Designing a nanobody against a bacterial DUF309 domain-containing protein

Target sequence: MTKNKTEEDYLLDGIDLFNSRKFYAAHDSWEYLWTEYPLKDSLFIQGLIQLSVAYFHITNLNLTGSKNLFNKSLPKLKKFPSSHRNINVEEIIILAEKSLNKVIDIDKVNQFDWSLVPQIKLKK

Starting nanobody: QVQLVESGGSLVQPGGSLRLSCAASGRTSSIYAMGWFRQAPGKEREFVAAIKWKSGSTNYADSAKGRFTLSRDNTKNTVYLQMNSLKPDDTAVYYCAANEFLFSDLIGGEGEYWGQGTQVTVSS

Here is the predicted structure of the unmutated complex.
């Protein structure tokens, strides 16, 4: 049998997937983390899930869905310190707000600026 | 679009059992999760149980654990809520809900699609 993934493995796999712009897969990894582990910071993980789905909606030609998910994600992430789980949460929030503002301003998904997507970096 | 139709609500005596069904139709291939909520008169709607469609992973409210079992039939796009050891406090309108992406949101009461509800009454 292959070894089962740990709580940290699901978090890190989701980060790698998110950073590779595989947003559906990232949310699926984090949904599993949220569901199967007794998290003290479940709200933070839910915020990451919603963030990934917000970007997925852009790739799926759904600007309205994207806007709705940014509006759900940002308040949850803002409840956490600027560094949480060794993640730079402040940088994520800044770029997610810029992403939301862009989604609001455009009519078509091909107008979105993909440089606005955060890279989730872990502090060593 | 996804449409949800609940059935099976009835009047039962305390200690009795009842099975609710929720059939999904429309664009059912997009469903990620389905679940049950309930609303008693004068109370807020509350989470009862939810299931991830693909994996079959379930989550239960504390009030449901040990008495209620959620299951699915993939061939009929239907979820079932088996309710045993029913109490007067279980009296409510039971609603089915479904989400295309967000299991954690569904558990938190943020359903994307809702049925019309089925009445369960537990009384002597």
């Amino acid at each position: 049998m292959t070894k089962n993934k740990t709580e940290e493995d699901y978090l890190l796999d989701g980060i790698d997937l998110f950073n590779s712009r595989k947003f559906y897969a990232a949310h699926d990894s984090w949904e599993y983390l949220w569901t199967e582990y007794p998290l003290k910071d479940s709200l933070f993980i839910q915020g990451l899930i919603q963030l990934s789905v917000a970007y997925f909606h852009i790739t799926n030609l759904n600007l309205t869905g994207s806007k709705n998910l940014f509006n759900k994600s940002l308040p949850k992430l803002k409840k956490f310190p600027s560094s949480h789980r060794n993640i730079n949460v402040e940088e994520i929030i800044i770029l997610a707000e810029k992403s939301l503002n862009k989604v609001i301003d455009i009519d078509k998904v091909n107008q979105f600026d993909w440089s606005l997507v955060p890279q989730i970096k872990l502090k060593k | 679009q996804v449409q949800l139709v609940e059935s099976g609500g009835s009047l039962v005596q305390p200690g009795g059992s009842l099975r609710l069904s929720c059939a999904a139709s429309g664009r059912t291939s997009s469903i990620y999760a389905m679940g049950w909520f309930r609303q008693a008169p004068g109370k807020e709607r509350e989470f009862v149980a939810a299931i991830k469609w693909k994996s079959g992973s379930t989550n239960y409210a504390d009030s449901a654990k040990g008495r209620f079992t959620l299951s699915r039939d993939n061939t009929k796009n239907t979820v079932y809520l088996q309710m045993n050891s029913l109490k007067p406090d279980d009296t409510a309108v039971y609603y089915c809900a479904a989400n295309e992406f967000l299991f954690s949101d569904l558990i938190g009461g943020e359903g994307e699609y809702w049925g019309q509800g089925t009445q369960v009454t537990v009384s002597s």

The site lies on helices of the DUF309 protein. In the starting design, binder Phe101 and Leu102 cover a largely hydrophobic patch that includes target Val53, Phe56 and Leu69. Further along the CDR3 loop, residues 103 to 107 meet target Glu31, Trp34, Thr35 and Gln46. Numbering is sequential along each chain and follows no antibody scheme.

Nothing here is assayed: all structures and effects on binding are computed. Each trial makes replacements in the binder's parent sequence, the best design so far.

Trial 1. Ser104 to Val is predicted to improve binding over the starting parent sequence. In CDR3, serine hydrogen-bonds to target Glu31 and touches Trp34 and Gln46. Valine gives up that hydrogen bonding and packs against Glu31, Trp34 and Ile49, while binder Lys52 gains a salt bridge to Glu31. A small nonpolar group plausibly suits the indole and aliphatic surfaces here. Val104 is carried forward.

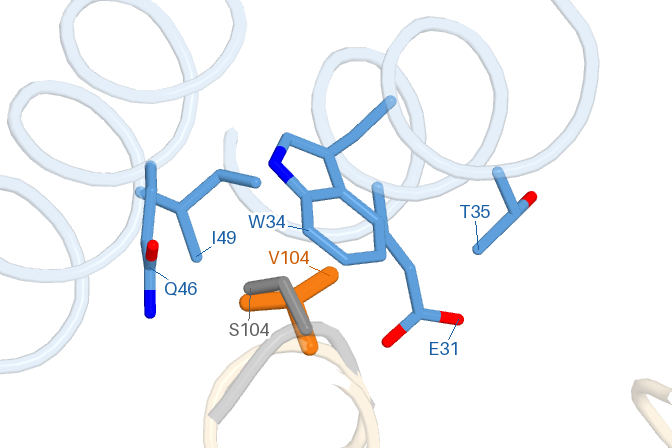
Ser104 to Val beside target Glu31, Trp34 and Ile49, with the old side chain gray, the new one orange and target residues blue. Dashes in these pictures mark polar contacts in a single prediction; the text follows the consensus of the predictions, so the two can differ.

Trial 2. Versus the parent sequence, Gly108 to Asn is expected to bind worse. This CDR3 glycine only grazes target Trp34, whereas asparagine rests on it and hydrogen-bonds to Gln46. However, binder Glu110 loses its links to target Gln46 and Lys76, so the new contacts may displace useful ones. Gly108 stays.

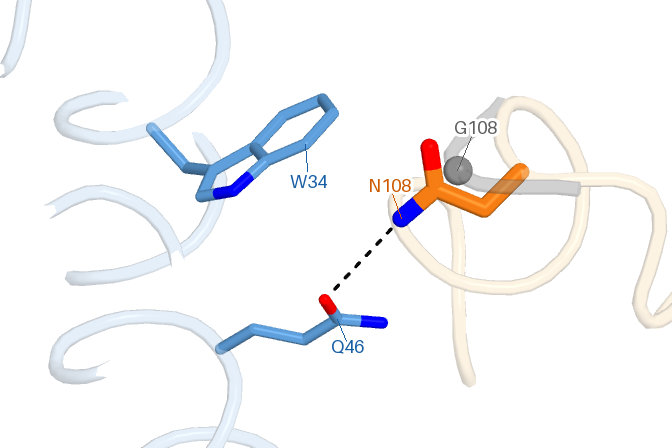
Gly108 to Asn, with target Trp34 and Gln46.

Trial 3. Lys52 to Arg, in CDR2, is predicted to bind far more loosely than the parent sequence. Both side chains form a salt bridge with target Glu31, and the only contact lost is binder Glu110's hydrogen bond to target Gln46. That hardly explains so large a drop. Lys52 stays.

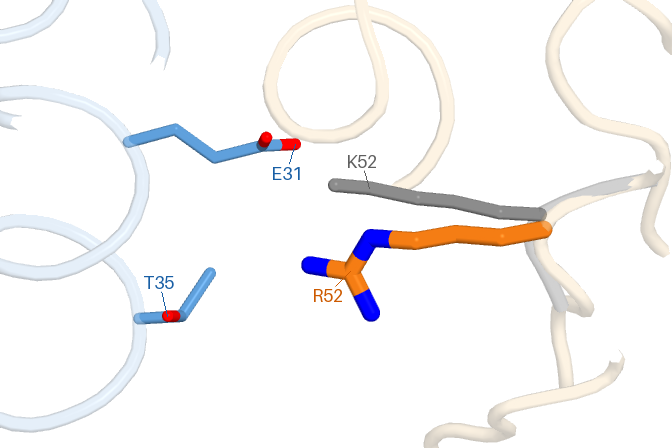
Lys52 to Arg, with target Glu31 and Thr35.

Trial 4. For Lys52 to Arg together with Phe101 to Ile, the prediction is that binding is sharply down. Arginine keeps the salt bridge to target Glu31. Position 101 trades an aromatic contact with target His57 for aliphatic packing on Tyr24, His27, Val53 and Phe56. Since Arg52 is harmful alone, this pair says little about isoleucine. Neither is kept.

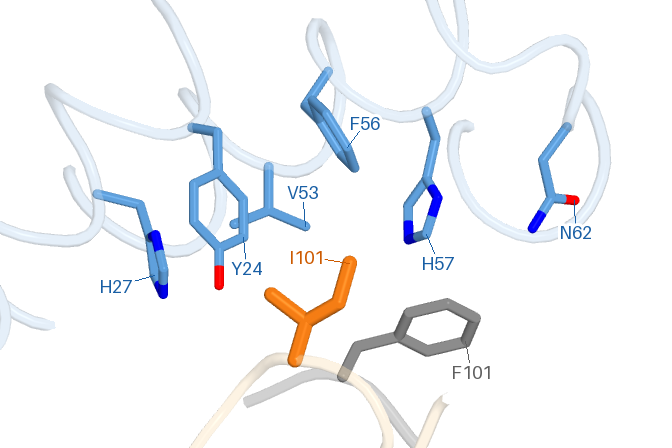
Phe101 to Ile, with target Tyr24, His27, Val53, Phe56 and His57.

Trial 5. Val104 to Ile with Asp105 to Ser has a strongly unfavorable predicted effect. No reliable bound structure emerges. Isoleucine adds bulk where valine meets target Trp34 and Ile49. Serine removes the carboxylate that hydrogen-bonds to target Gln46 and Gln50 and pairs with Lys72. Either could be responsible, and both are discarded.

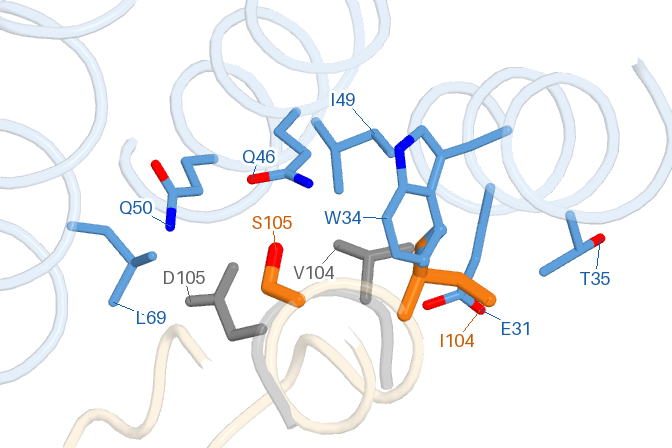
Val104 to Ile and Asp105 to Ser, with target Trp34, Gln46, Ile49 and Gln50.

Trial 6. Phe101 to Ile, alone, greatly reduces predicted binding. Isoleucine retains the contact with target His57 and adds Val53 and Phe56, while binder Leu102 and Val104 lose packing on target Gln50 and Glu31, respectively. Touching more residues need not mean fitting better: a flat ring may suit this aromatic surface better than a branched chain. Phe101 stays.

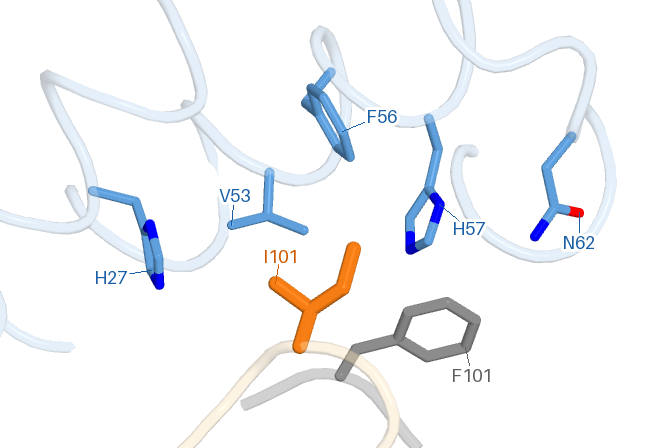
Phe101 to Ile, with target Val53, Phe56 and His57.

Trial 7. Versus the parent sequence, Lys52 to Arg with Phe103 to Ile is expected to bind about equally well. The salt bridge from position 52 disappears, leaving arginine just brushing target Glu31 and Thr35. Isoleucine lies against Glu31, as phenylalanine does. Comparison with trial 3 suggests that the smaller residue at 103 offsets the cost of arginine, perhaps by making room. The parent sequence is unchanged.

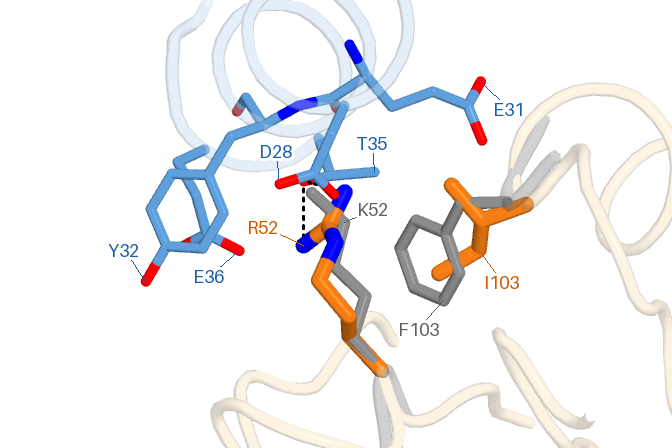
Lys52 to Arg and Phe103 to Ile near target Glu31 and Thr35, with the old binder superposed on the new pose.

Trial 8. Combining Lys52 to Arg, Phe103 to Ile and Gly108 to Asn probably gives tighter binding than the parent sequence, by prediction. In place of the salt bridge, Arg52 hydrogen-bonds to target Thr35 and the backbone of Glu31, and leans on target Tyr32. Ile103 adds a backbone hydrogen bond to Glu31, and Asn108 packs on target Trp34. Only Asn108 separates this design from trial 7, yet it is harmful in trial 2, so its value appears to depend on the other replacements. All three are carried forward.

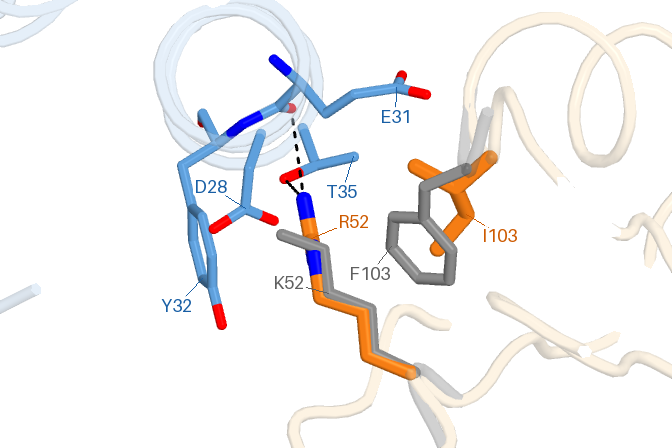
Lys52 to Arg and Phe103 to Ile near target Glu31, Tyr32 and Thr35, with the old binder superposed on the new pose.

Trial 9. For Leu102 to Phe with Ile107 to Leu, predicted binding is up. Phenylalanine keeps leucine's contacts with target Ile49, Val53 and Leu69 but leaves Gln50. Position 107 remains against target Trp34. The larger ring may fill the hydrophobic patch better, or leucine may fit the indole better; their contributions cannot be separated. Both join the parent sequence.

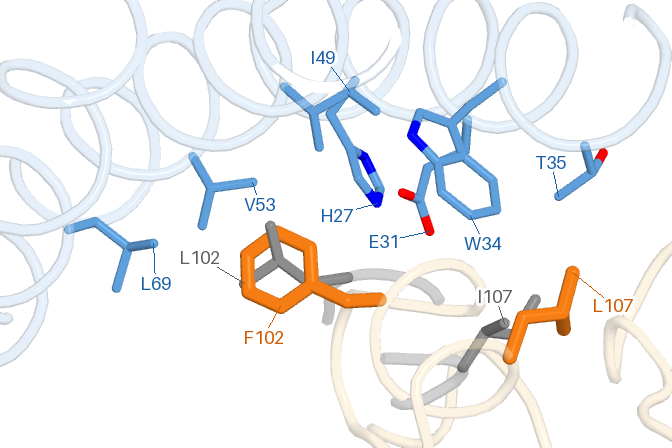
Leu102 to Phe and Ile107 to Leu, with target Trp34, Ile49, Val53 and Leu69.

Trial 10. Phe102 to Leu with Leu107 to Gly is computed to be strongly unfavorable. The complex cannot be modelled with confidence. Leucine at 102 is tolerated in earlier designs, so suspicion falls on glycine, which removes the side chain covering target Trp34 and may loosen the loop. This remains an inference, and neither is kept.

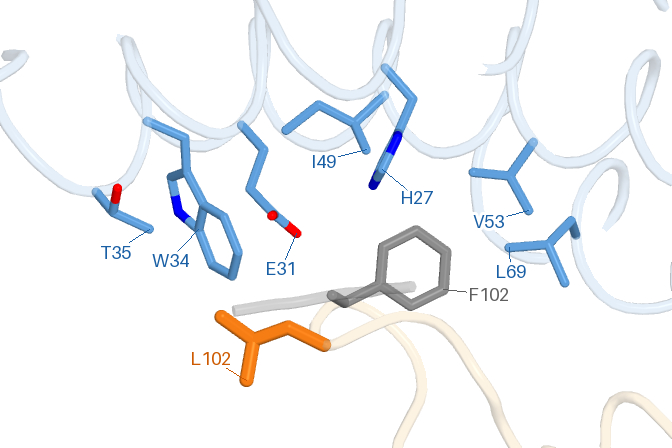
Phe102 to Leu, with target Ile49, Val53 and Leu69.

Trial 11. Asn59 to His with Phe101 to Leu is predicted to reduce binding substantially. In CDR2, asparagine hydrogen-bonds to target Glu36 and the backbone of Thr35, whereas histidine merely touches Thr35. Leucine at 101 keeps target Tyr24, Phe56 and the backbone bond to His27, but loses Val53 and His57. Either loss could matter, and both replacements are dropped.

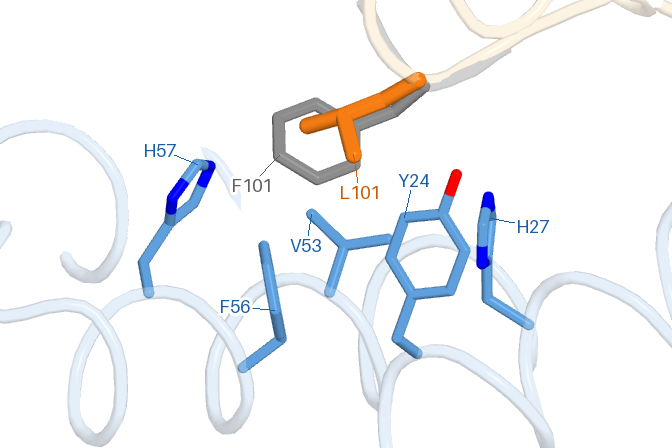
Phe101 to Leu, with target Tyr24, His27, Val53, Phe56 and His57.

Trial 12. Versus the parent sequence, Val104 to Arg is expected to bind far worse. Arginine reaches target Thr35 and the backbone of Trp34, giving up valine's packing on Glu31 and Gln46. Binder Arg52 exchanges its hydrogen bonds to target Thr35 and the Glu31 backbone for a salt bridge with Glu31. A long, charged side chain seems to disturb the neighboring polar network. Val104 stays.

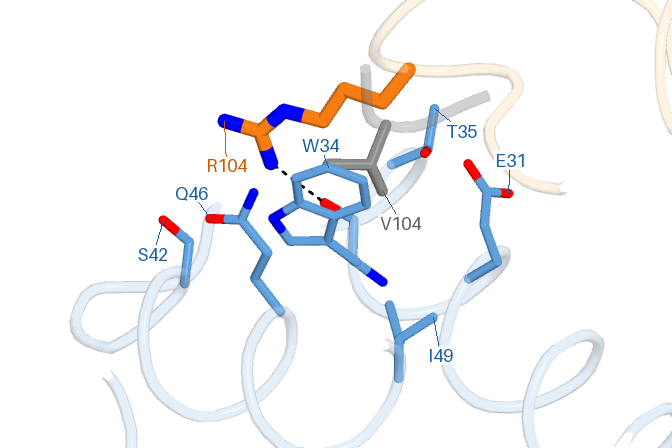
Val104 to Arg, with target Glu31, Trp34, Thr35 and Gln46.

Trial 13. Phe102 to Met with Ile103 to His is predicted to bind much more loosely. No dependable pose is found. Flexible methionine replaces the ring on target Ile49, Val53 and Leu69, and polar histidine replaces the aliphatic group against Glu31. The cause is unresolved, and neither is kept.

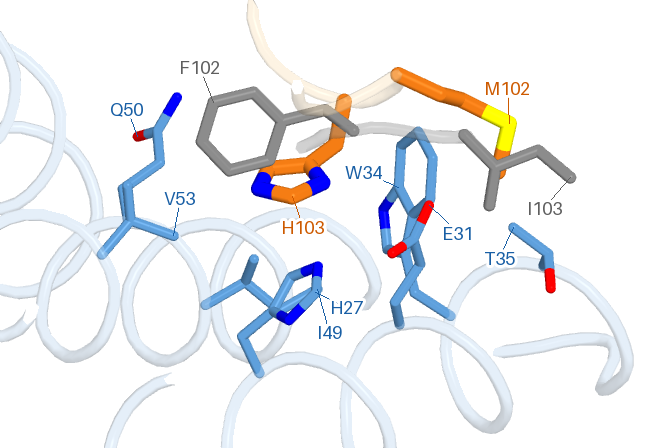
Phe102 to Met and Ile103 to His, with target Glu31, Ile49 and Val53.

Trial 14. For Phe102 to His, predicted binding is steeply down. Again the bound arrangement is uncertain. Histidine preserves a ring but would bring polar nitrogens against target Ile49, Val53 and Leu69. Since leucine and phenylalanine are both accommodated, hydrophobicity probably matters more than ring shape. Phe102 stays.

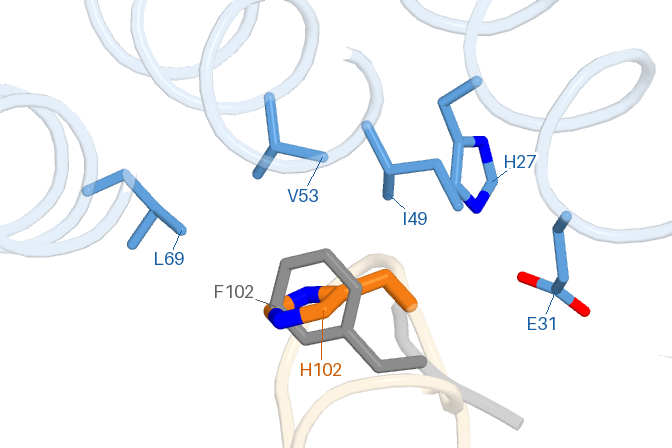
Phe102 to His, with target Ile49, Val53 and Leu69.

Trial 15. Leu107 to His has a strongly unfavorable computed effect. Leucine packs on target Trp34, whereas histidine makes no lasting contact with the target, and binder Val104 loses its packing on Glu31. The exposed indole apparently prefers an aliphatic partner here. Leu107 stays.

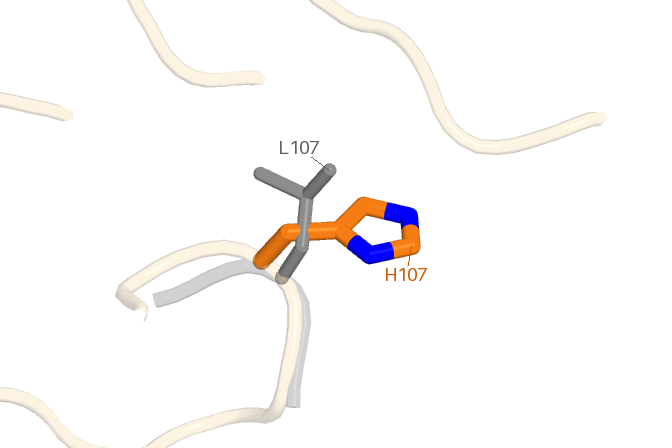
Leu107 to His, with the old binder superposed on the new pose.

The best design comes from trial 9 and carries Arg52, Phe102, Ile103, Val104, Leu107 and Asn108. It is predicted to bind far better than the start, with a confidently modelled interface.

Final nanobody: QVQLVESGGSLVQPGGSLRLSCAASGRTSSIYAMGWFRQAPGKEREFVAAIRWKSGSTNYADSAKGRFTLSRDNTKNTVYLQMNSLKPDDTAVYYCAANEFFIVDLLNGEGEYWGQGTQVTVSS

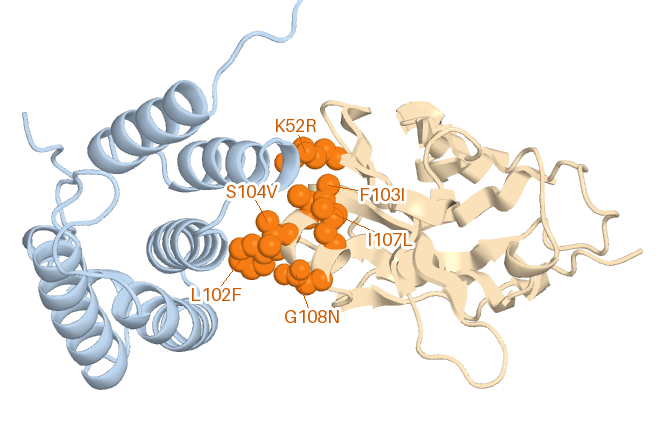
The whole final complex, with the target pale blue, the binder pale orange and side chains that differ from the start as orange spheres.

The predictions favor a hydrophobic CDR3: phenylalanine at 101 against target Tyr24, Val53, Phe56 and His57, a large nonpolar residue at 102 on target Ile49, Val53 and Leu69, and compact Val104 and aliphatic Leu107 on target Trp34. Around these sit hydrogen bonds from the backbone at 103 and 104 to target Glu31, from binder Tyr32 to target Asp28, and from binder Arg52 and Asn59 to the stretch from target Glu31 to Glu36.

Arg52, Ile103 and Asn108 are favored as a set. The predictions argue against introducing Arg52 or Asn108 alone, and against isoleucine at 101, arginine at 104 and histidine at 102 or 107.